# A nanobody against a Fibrella response regulator

The surface this nanobody covers is built mostly from beta strands, with hydrophobic side chains lying among histidines and acidic residues. It belongs to a LytR/AlgR family response regulator transcription factor from Fibrella. All structures and binding outcomes here are computed, not measured.

Target sequence: MKRVPYKRGEQTFEPENVAYLIGESNYSHVHQVDGEVILSCRNLKWFEDQWPAFVRLHKSALINVNSIAYYATGESNRVVMTDNAELIIARRRVPEVFSLLAAKGITKKEDELAYDDSSSYM

Starting nanobody: QVQLVEYGGGSVQAGGYLRLSCVASGSTISDYLMGWYRQAPGKERELVASIFGDVLISYADSVKGRFTISRDNAKNTVYLQMNSLKPEDTAVYYCAAAYLGRSVPDYWGQGTQVTVSS

Folding the sequences together gives this model.
């Protein structure tokens, strides 16, 4: 079965137009602030090394701090982007990421309810 | 080819909860944007929640805070925990798989009925 690629990027990315990147194998899916998703042949580290406003949340996720709406704790530790995408922070990264985001004044939210007593469902 | 089978549908009173499962075969779910869609009678099918890998999750506004999508890679299964159910959640729920970046899912399950009584 043939995968249908969406836009293949040979183009230069302006970091202010990128909301977040999702790594897959040796490629990166570049999620633009306008909602476009562009495939890049560069891995996340290549972008991370060049873009100081971006934070590595996960081996597979690199995000633009300027596109964060808030970060959250509770059932999971995650960043919520301005487009409502939720990105999970790797467990080992949580202390560093939370410290960074707090220092930048980004809003923190806590999950409100222990409504489901079955916290193992996550 | 990927085959998807939904389990866990049923009838429940308003305020109750259900957990749906989508068991995939033929390929690993970690390669796909996995989603739950629903279709009420006379309505268009709508996205409810989606998950890619262990990192990217999205929810429809109408279910945010009440529904939780998750996955278990060892069982090749995606779940939808539905809490605080309302009559307007009554629909056939479909599991779907799409390549990341596609606007329309490539594979669909047969659907499972969820009915919420007031």

Numbering runs sequentially along each chain, not by an antibody scheme. Residues belong to the binder unless marked as the target's. Each round changes the parent sequence, meaning the best design so far.

## 1. V to I at position 55

Could you tell me whether this variant loses or gains predicted affinity? It loses affinity.

V55, in CDR2, rests against target H58 and forms a backbone hydrogen bond with target I88. Isoleucine's extra carbon may fit less well, but the variant cannot be placed reliably, so the cause is uncertain.

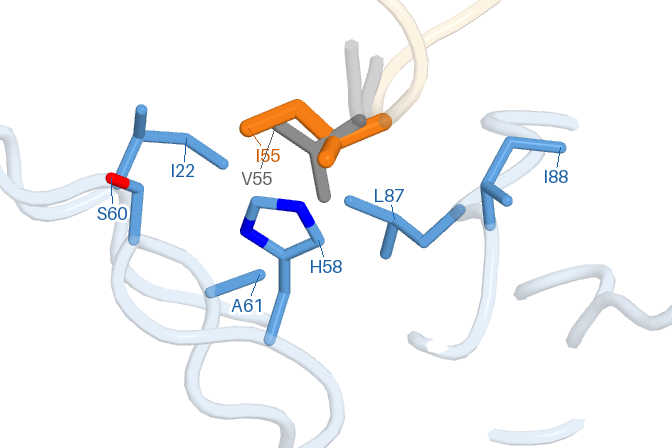
V to I at position 55, with the old side chain gray, the new one orange and target residues, including H58 and I88, blue. Throughout, dashed lines are the polar contacts of just the one model drawn; the description keeps to bonds found in a majority of the models.

## 2. D to T at position 54

If you try this swap, what do you anticipate for binding? A predicted decline.

D54, also in CDR2, touches target H58 and hydrogen-bonds to it. Neutral, branched threonine may be a poorer partner for histidine, though the variant's contacts are unresolved.

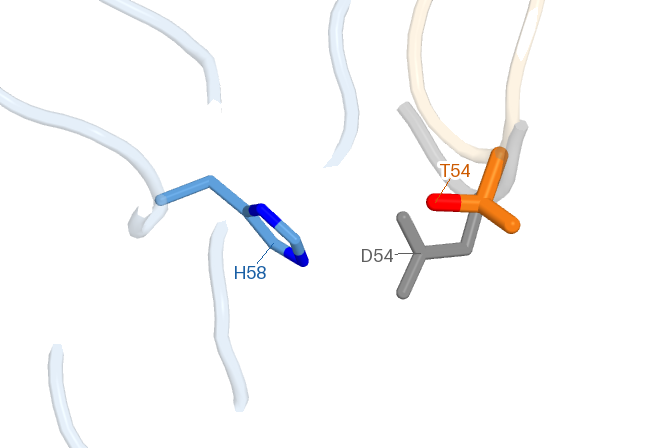
D to T at position 54, beside target H58.

## 3. I to T at position 57

Is this swap harmful or helpful? Harmful, according to the prediction.

I57 pairs its backbone with target E86 and leans on target I88. No dependable pose emerges, but a smaller, polar side chain plausibly gives up that hydrophobic contact.

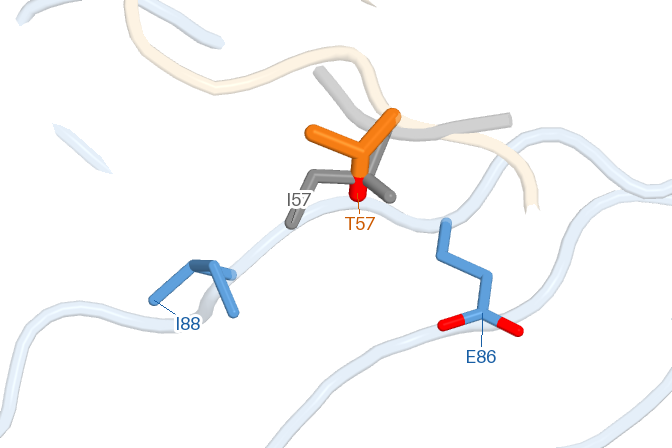
I to T at position 57, with target E86 and I88.

## 4. S to R at position 58

Does this variant lose or gain affinity against the parent sequence? It gains a great deal of predicted affinity.

S58 only grazes target A85. Arginine lies against that alanine, hydrogen-bonds to target Y20 and the backbone of target D83, and forms a salt bridge with the same aspartate. Its length and positive charge appear to engage partners beyond serine's reach. R58 joins the parent sequence.

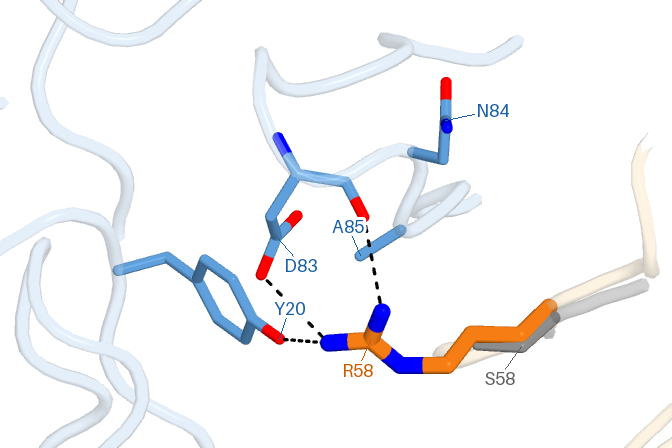
S to R at position 58, with target Y20, D83 and A85.

## 5. L to I at position 56 and L to R at position 100

What would you expect from these swaps together? A large decline in modelled binding.

L56 nestles among target Y20, I22 and L87, while L100, in CDR3, meets target I22 and H29. Both swaps alter hydrophobic contacts, and the new pose is uncertain. This round alone cannot apportion the blame.

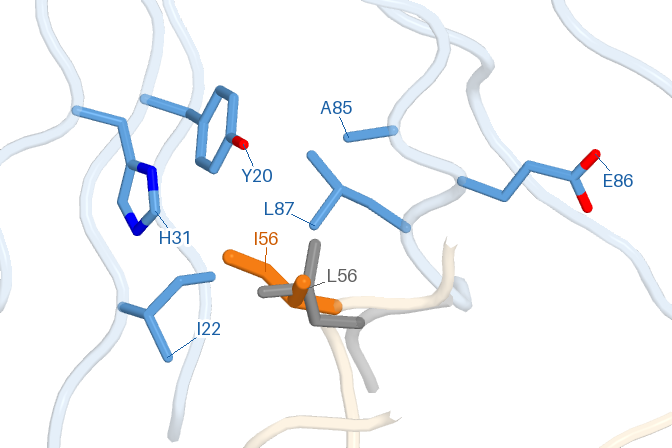
L to I at position 56, among target Y20, I22 and L87.

## 6. D to S at position 31 and G to P at position 101

Is this pair harmful or helpful? Helpful, the prediction suggests.

Before and after, position 31 in CDR1 only brushes target E24, as position 101 does target V37. Elsewhere, F52 gains contact with target H29, and V55 with target I88. Proline may stiffen CDR3, or serine may ease repulsion from the glutamate, but neither swap is tested alone. Both are carried forward.

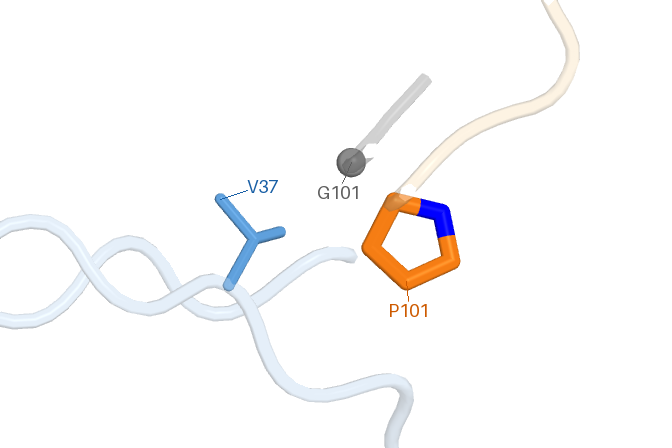
G to P at position 101, near target V37.

## 7. R to Q at position 58

Can you say whether predicted affinity falls or rises? It falls sharply.

Glutamine still touches target A85 but loses the salt bridge to target D83 and the hydrogen bonds to target Y20 and D83. Polarity alone seems insufficient here.

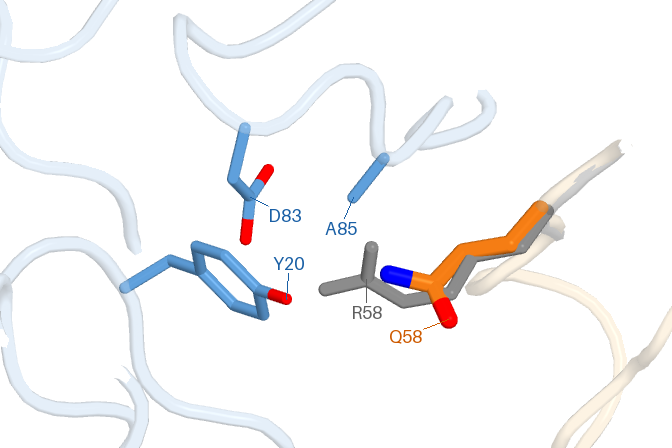
R to Q at position 58, with target Y20, D83 and A85.

## 8. L to I at position 56

If you try this swap alone, what do you anticipate? A large predicted decline.

Leucine fits against target Y20, I22 and L87, whereas the isoleucine variant has no trustworthy placement. The two are isomers, so branching probably matters. This swap could by itself account for round 5.

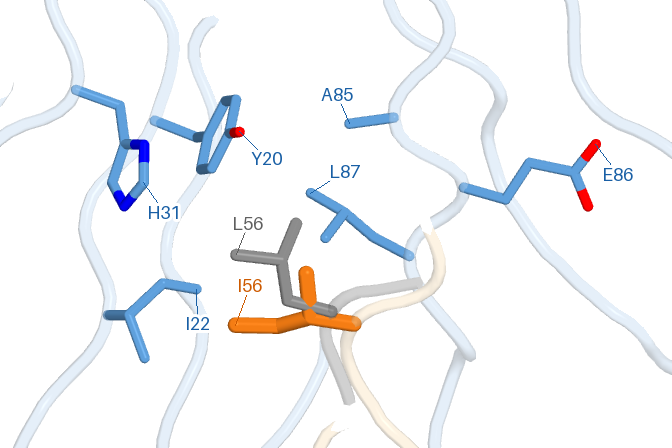
L to I at position 56, with target Y20, I22 and L87.

## 9. I to V at position 57 and R to K at position 58

Are these swaps harmful or helpful? Very harmful, as modelled.

Valine keeps the backbone bond to target E86 but loses contact with target I88. Lysine keeps the salt bridge to target D83 and contact with target A85, yet lacks arginine's hydrogen bonds. Either loss, or both, may be responsible.

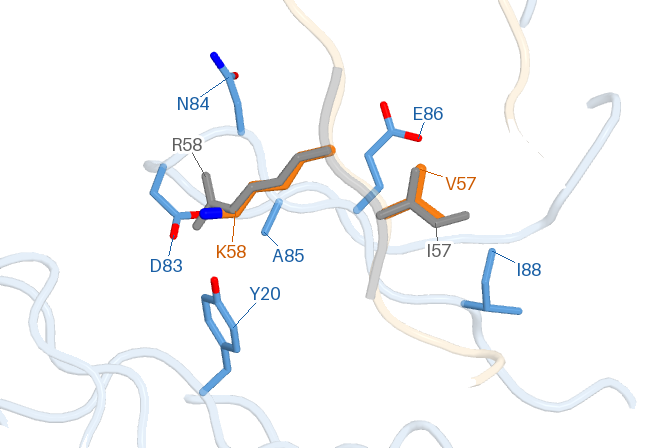
I to V at position 57 and R to K at position 58, with target Y20, D83, E86 and I88.

## 10. Y to R at position 99

Would you say this variant loses or gains affinity? It gains predicted affinity.

Neither residue at this CDR3 position touches the target consistently, so the contacts do not explain the result. R99 enters the parent sequence.

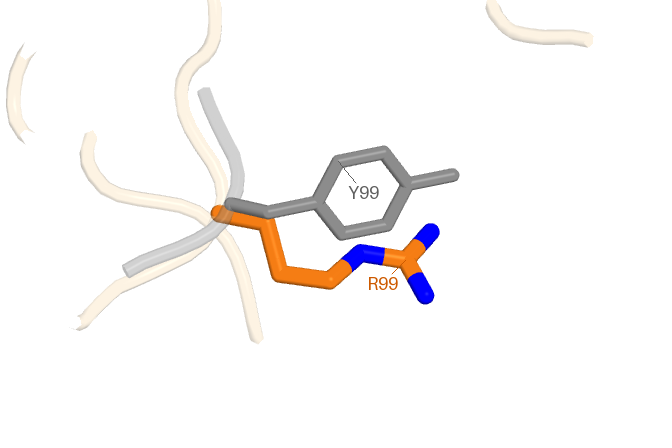
Y to R at position 99, with no target residue near enough to draw.

## 11. D to N at position 54 and Y to D at position 59

What outcome do you foresee for this pair? A steep decline in computed binding.

D54 hydrogen-bonds to target H58, and Y59 lies against target E86. Asparagine removes a charge, while aspartate replaces a ring with an acid that the glutamate might repel. With the pose unresolved and the swaps combined, neither can be singled out.

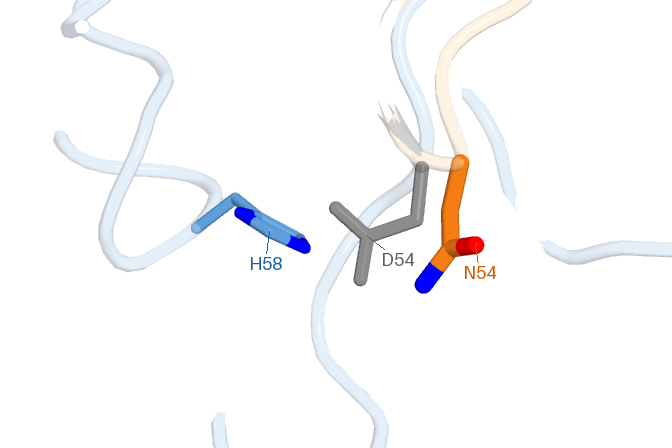
D to N at position 54, laid onto the parent's pose beside target H58.

## 12. R to S at position 58

Is returning to serine harmful or helpful? Very harmful, by prediction.

Arginine's links to target Y20, D83 and A85 vanish, and serine makes no lasting contact. This mirrors round 4 in a newer parent sequence.

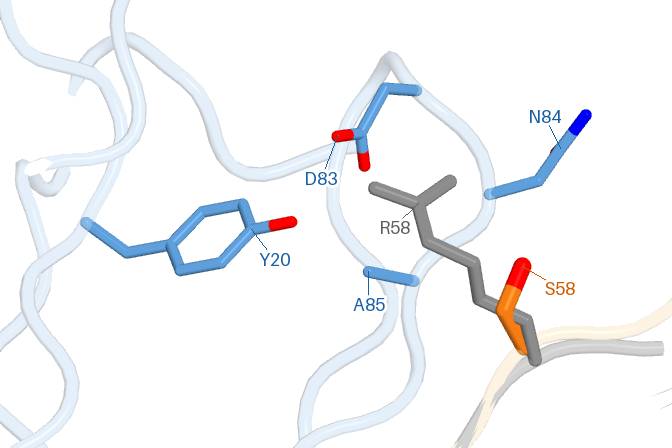
R to S at position 58, with target Y20, D83 and A85.

## 13. V to K at position 55

Could you tell me whether modelled affinity is lost or gained? Much is lost.

V55 now sits among target I22, H58 and I88. A long, charged lysine probably suits this largely hydrophobic spot poorly, although its own contacts cannot be established.

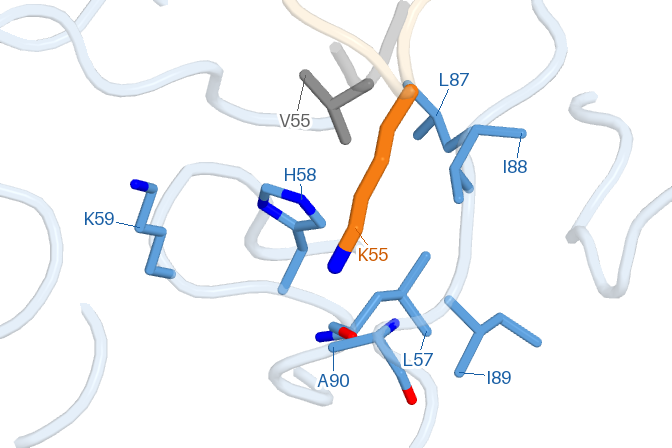
V to K at position 55, laid onto the parent's pose near target H58 and I88.

## 14. L to R at position 100

If you try this swap alone, what do you expect? Essentially no predicted change.

Position 100 loses its contact with target H29, and D54 its hydrogen bond to target H58. Meanwhile, P101 shifts from target V37 to target H29, and R102 meets target V37 and hydrogen-bonds to the backbone of target G35. These changes may cancel out. The parent sequence keeps L100.

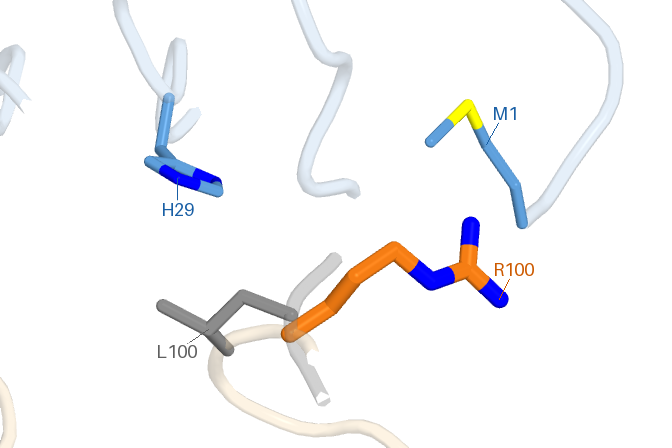
L to R at position 100, with target M1 and H29.

## 15. V to D at position 55 and R to N at position 58

Is this combination harmful or helpful? Very harmful, as computed.

Aspartate puts charge where valine meets target I22, H58 and I88, and asparagine cannot reproduce arginine's salt bridge with target D83. Both are plausible costs, but the pose is unreliable and their shares are unknown.

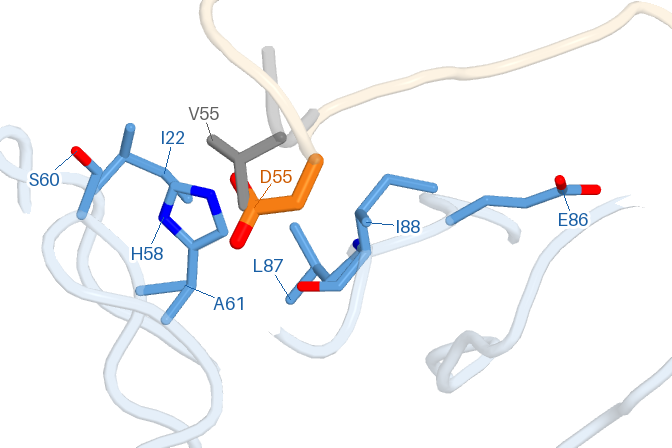
V to D at position 55, laid onto the parent's pose near target I22, H58 and I88.

## 16. V to I at position 55

In the current parent sequence, does this swap lose or gain affinity? It loses predicted affinity, as in round 1.

Isoleucine keeps the backbone bond to target I88 and touches target I22 and H58, but trades side-chain contact with target I88 for target S60. D54 also loses its hydrogen bond to target H58, suggesting that the extra bulk nudges CDR2.

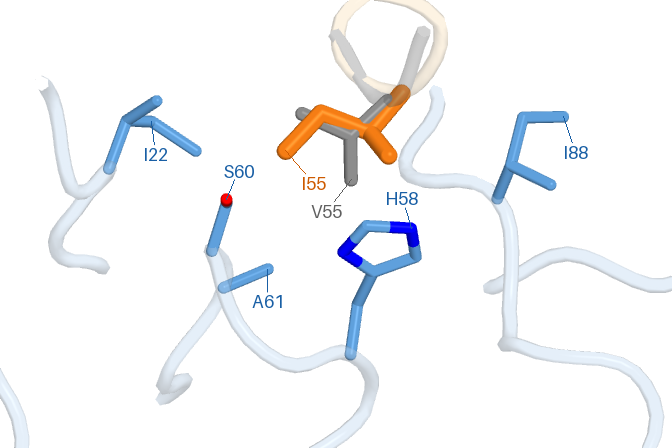
V to I at position 55, with target I22, H58, S60 and I88.

## 17. R to Y at position 58

What do you anticipate from tyrosine here? A decline in predicted binding.

Tyrosine rests on target N84 in place of arginine's links to target Y20, D83 and A85, and D54 loses its bond to target H58. The ring's contact may offer partial compensation at best.

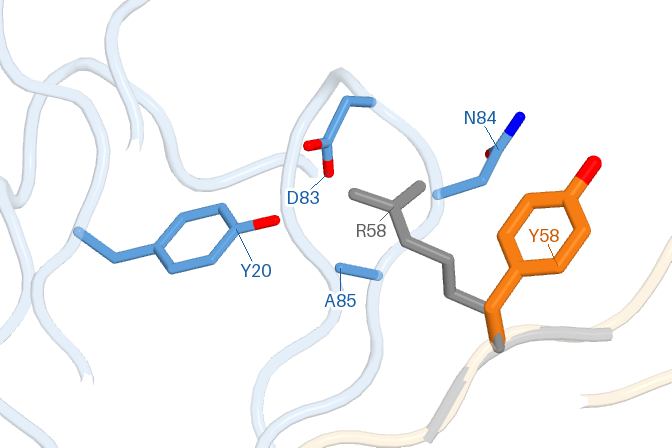
R to Y at position 58, with target Y20, D83, N84 and A85.

## The resulting design

The best design is the parent sequence from round 10, predicted to bind far better than the start and with a confidently modelled interface. It carries D to S at position 31, S to R at position 58, Y to R at position 99 and G to P at position 101.

Final nanobody: QVQLVEYGGGSVQAGGYLRLSCVASGSTISSYLMGWYRQAPGKERELVASIFGDVLIRYADSVKGRFTISRDNAKNTVYLQMNSLKPEDTAVYYCAAARLPRSVPDYWGQGTQVTVSS

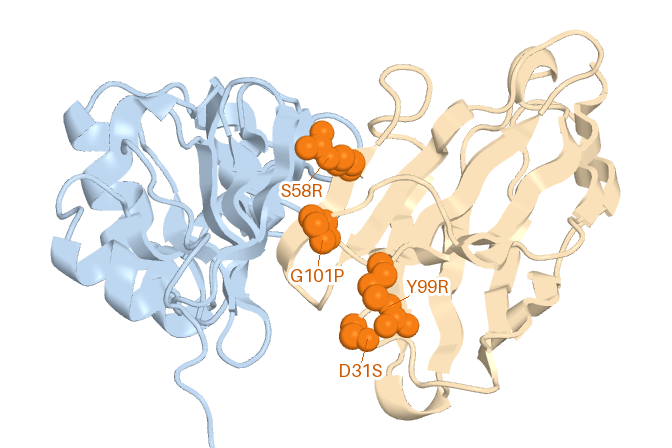
The final complex, with the target pale blue, the binder pale orange and side chains that differ from the start as orange spheres.

## What this target wants

The predictions favor an interface carried by CDR2, with the backbones of V55 and I57 paired to the target strand holding E86 and I88. They prefer closely fitted hydrophobic side chains: compact valine at 55, leucine at 56 and isoleucine at 57. At 58 they favor arginine, which offers both charge and hydrogen bonds around target D83 and Y20.

Around this core, aspartate at 54 suits target H58. F52 covers target I22, E24 and H29, and Y59 meets target E86, though neither aromatic residue is varied alone. CDR3 seems more tolerant, accepting leucine or arginine at 100. R99 is favored, as is P101 together with S31, for uncertain reasons.

The predictions argue against extra bulk or charge at 55, isoleucine at 56, threonine at 54 or 57, and giving up arginine at 58. Within CDR2, even conservative swaps can be costly.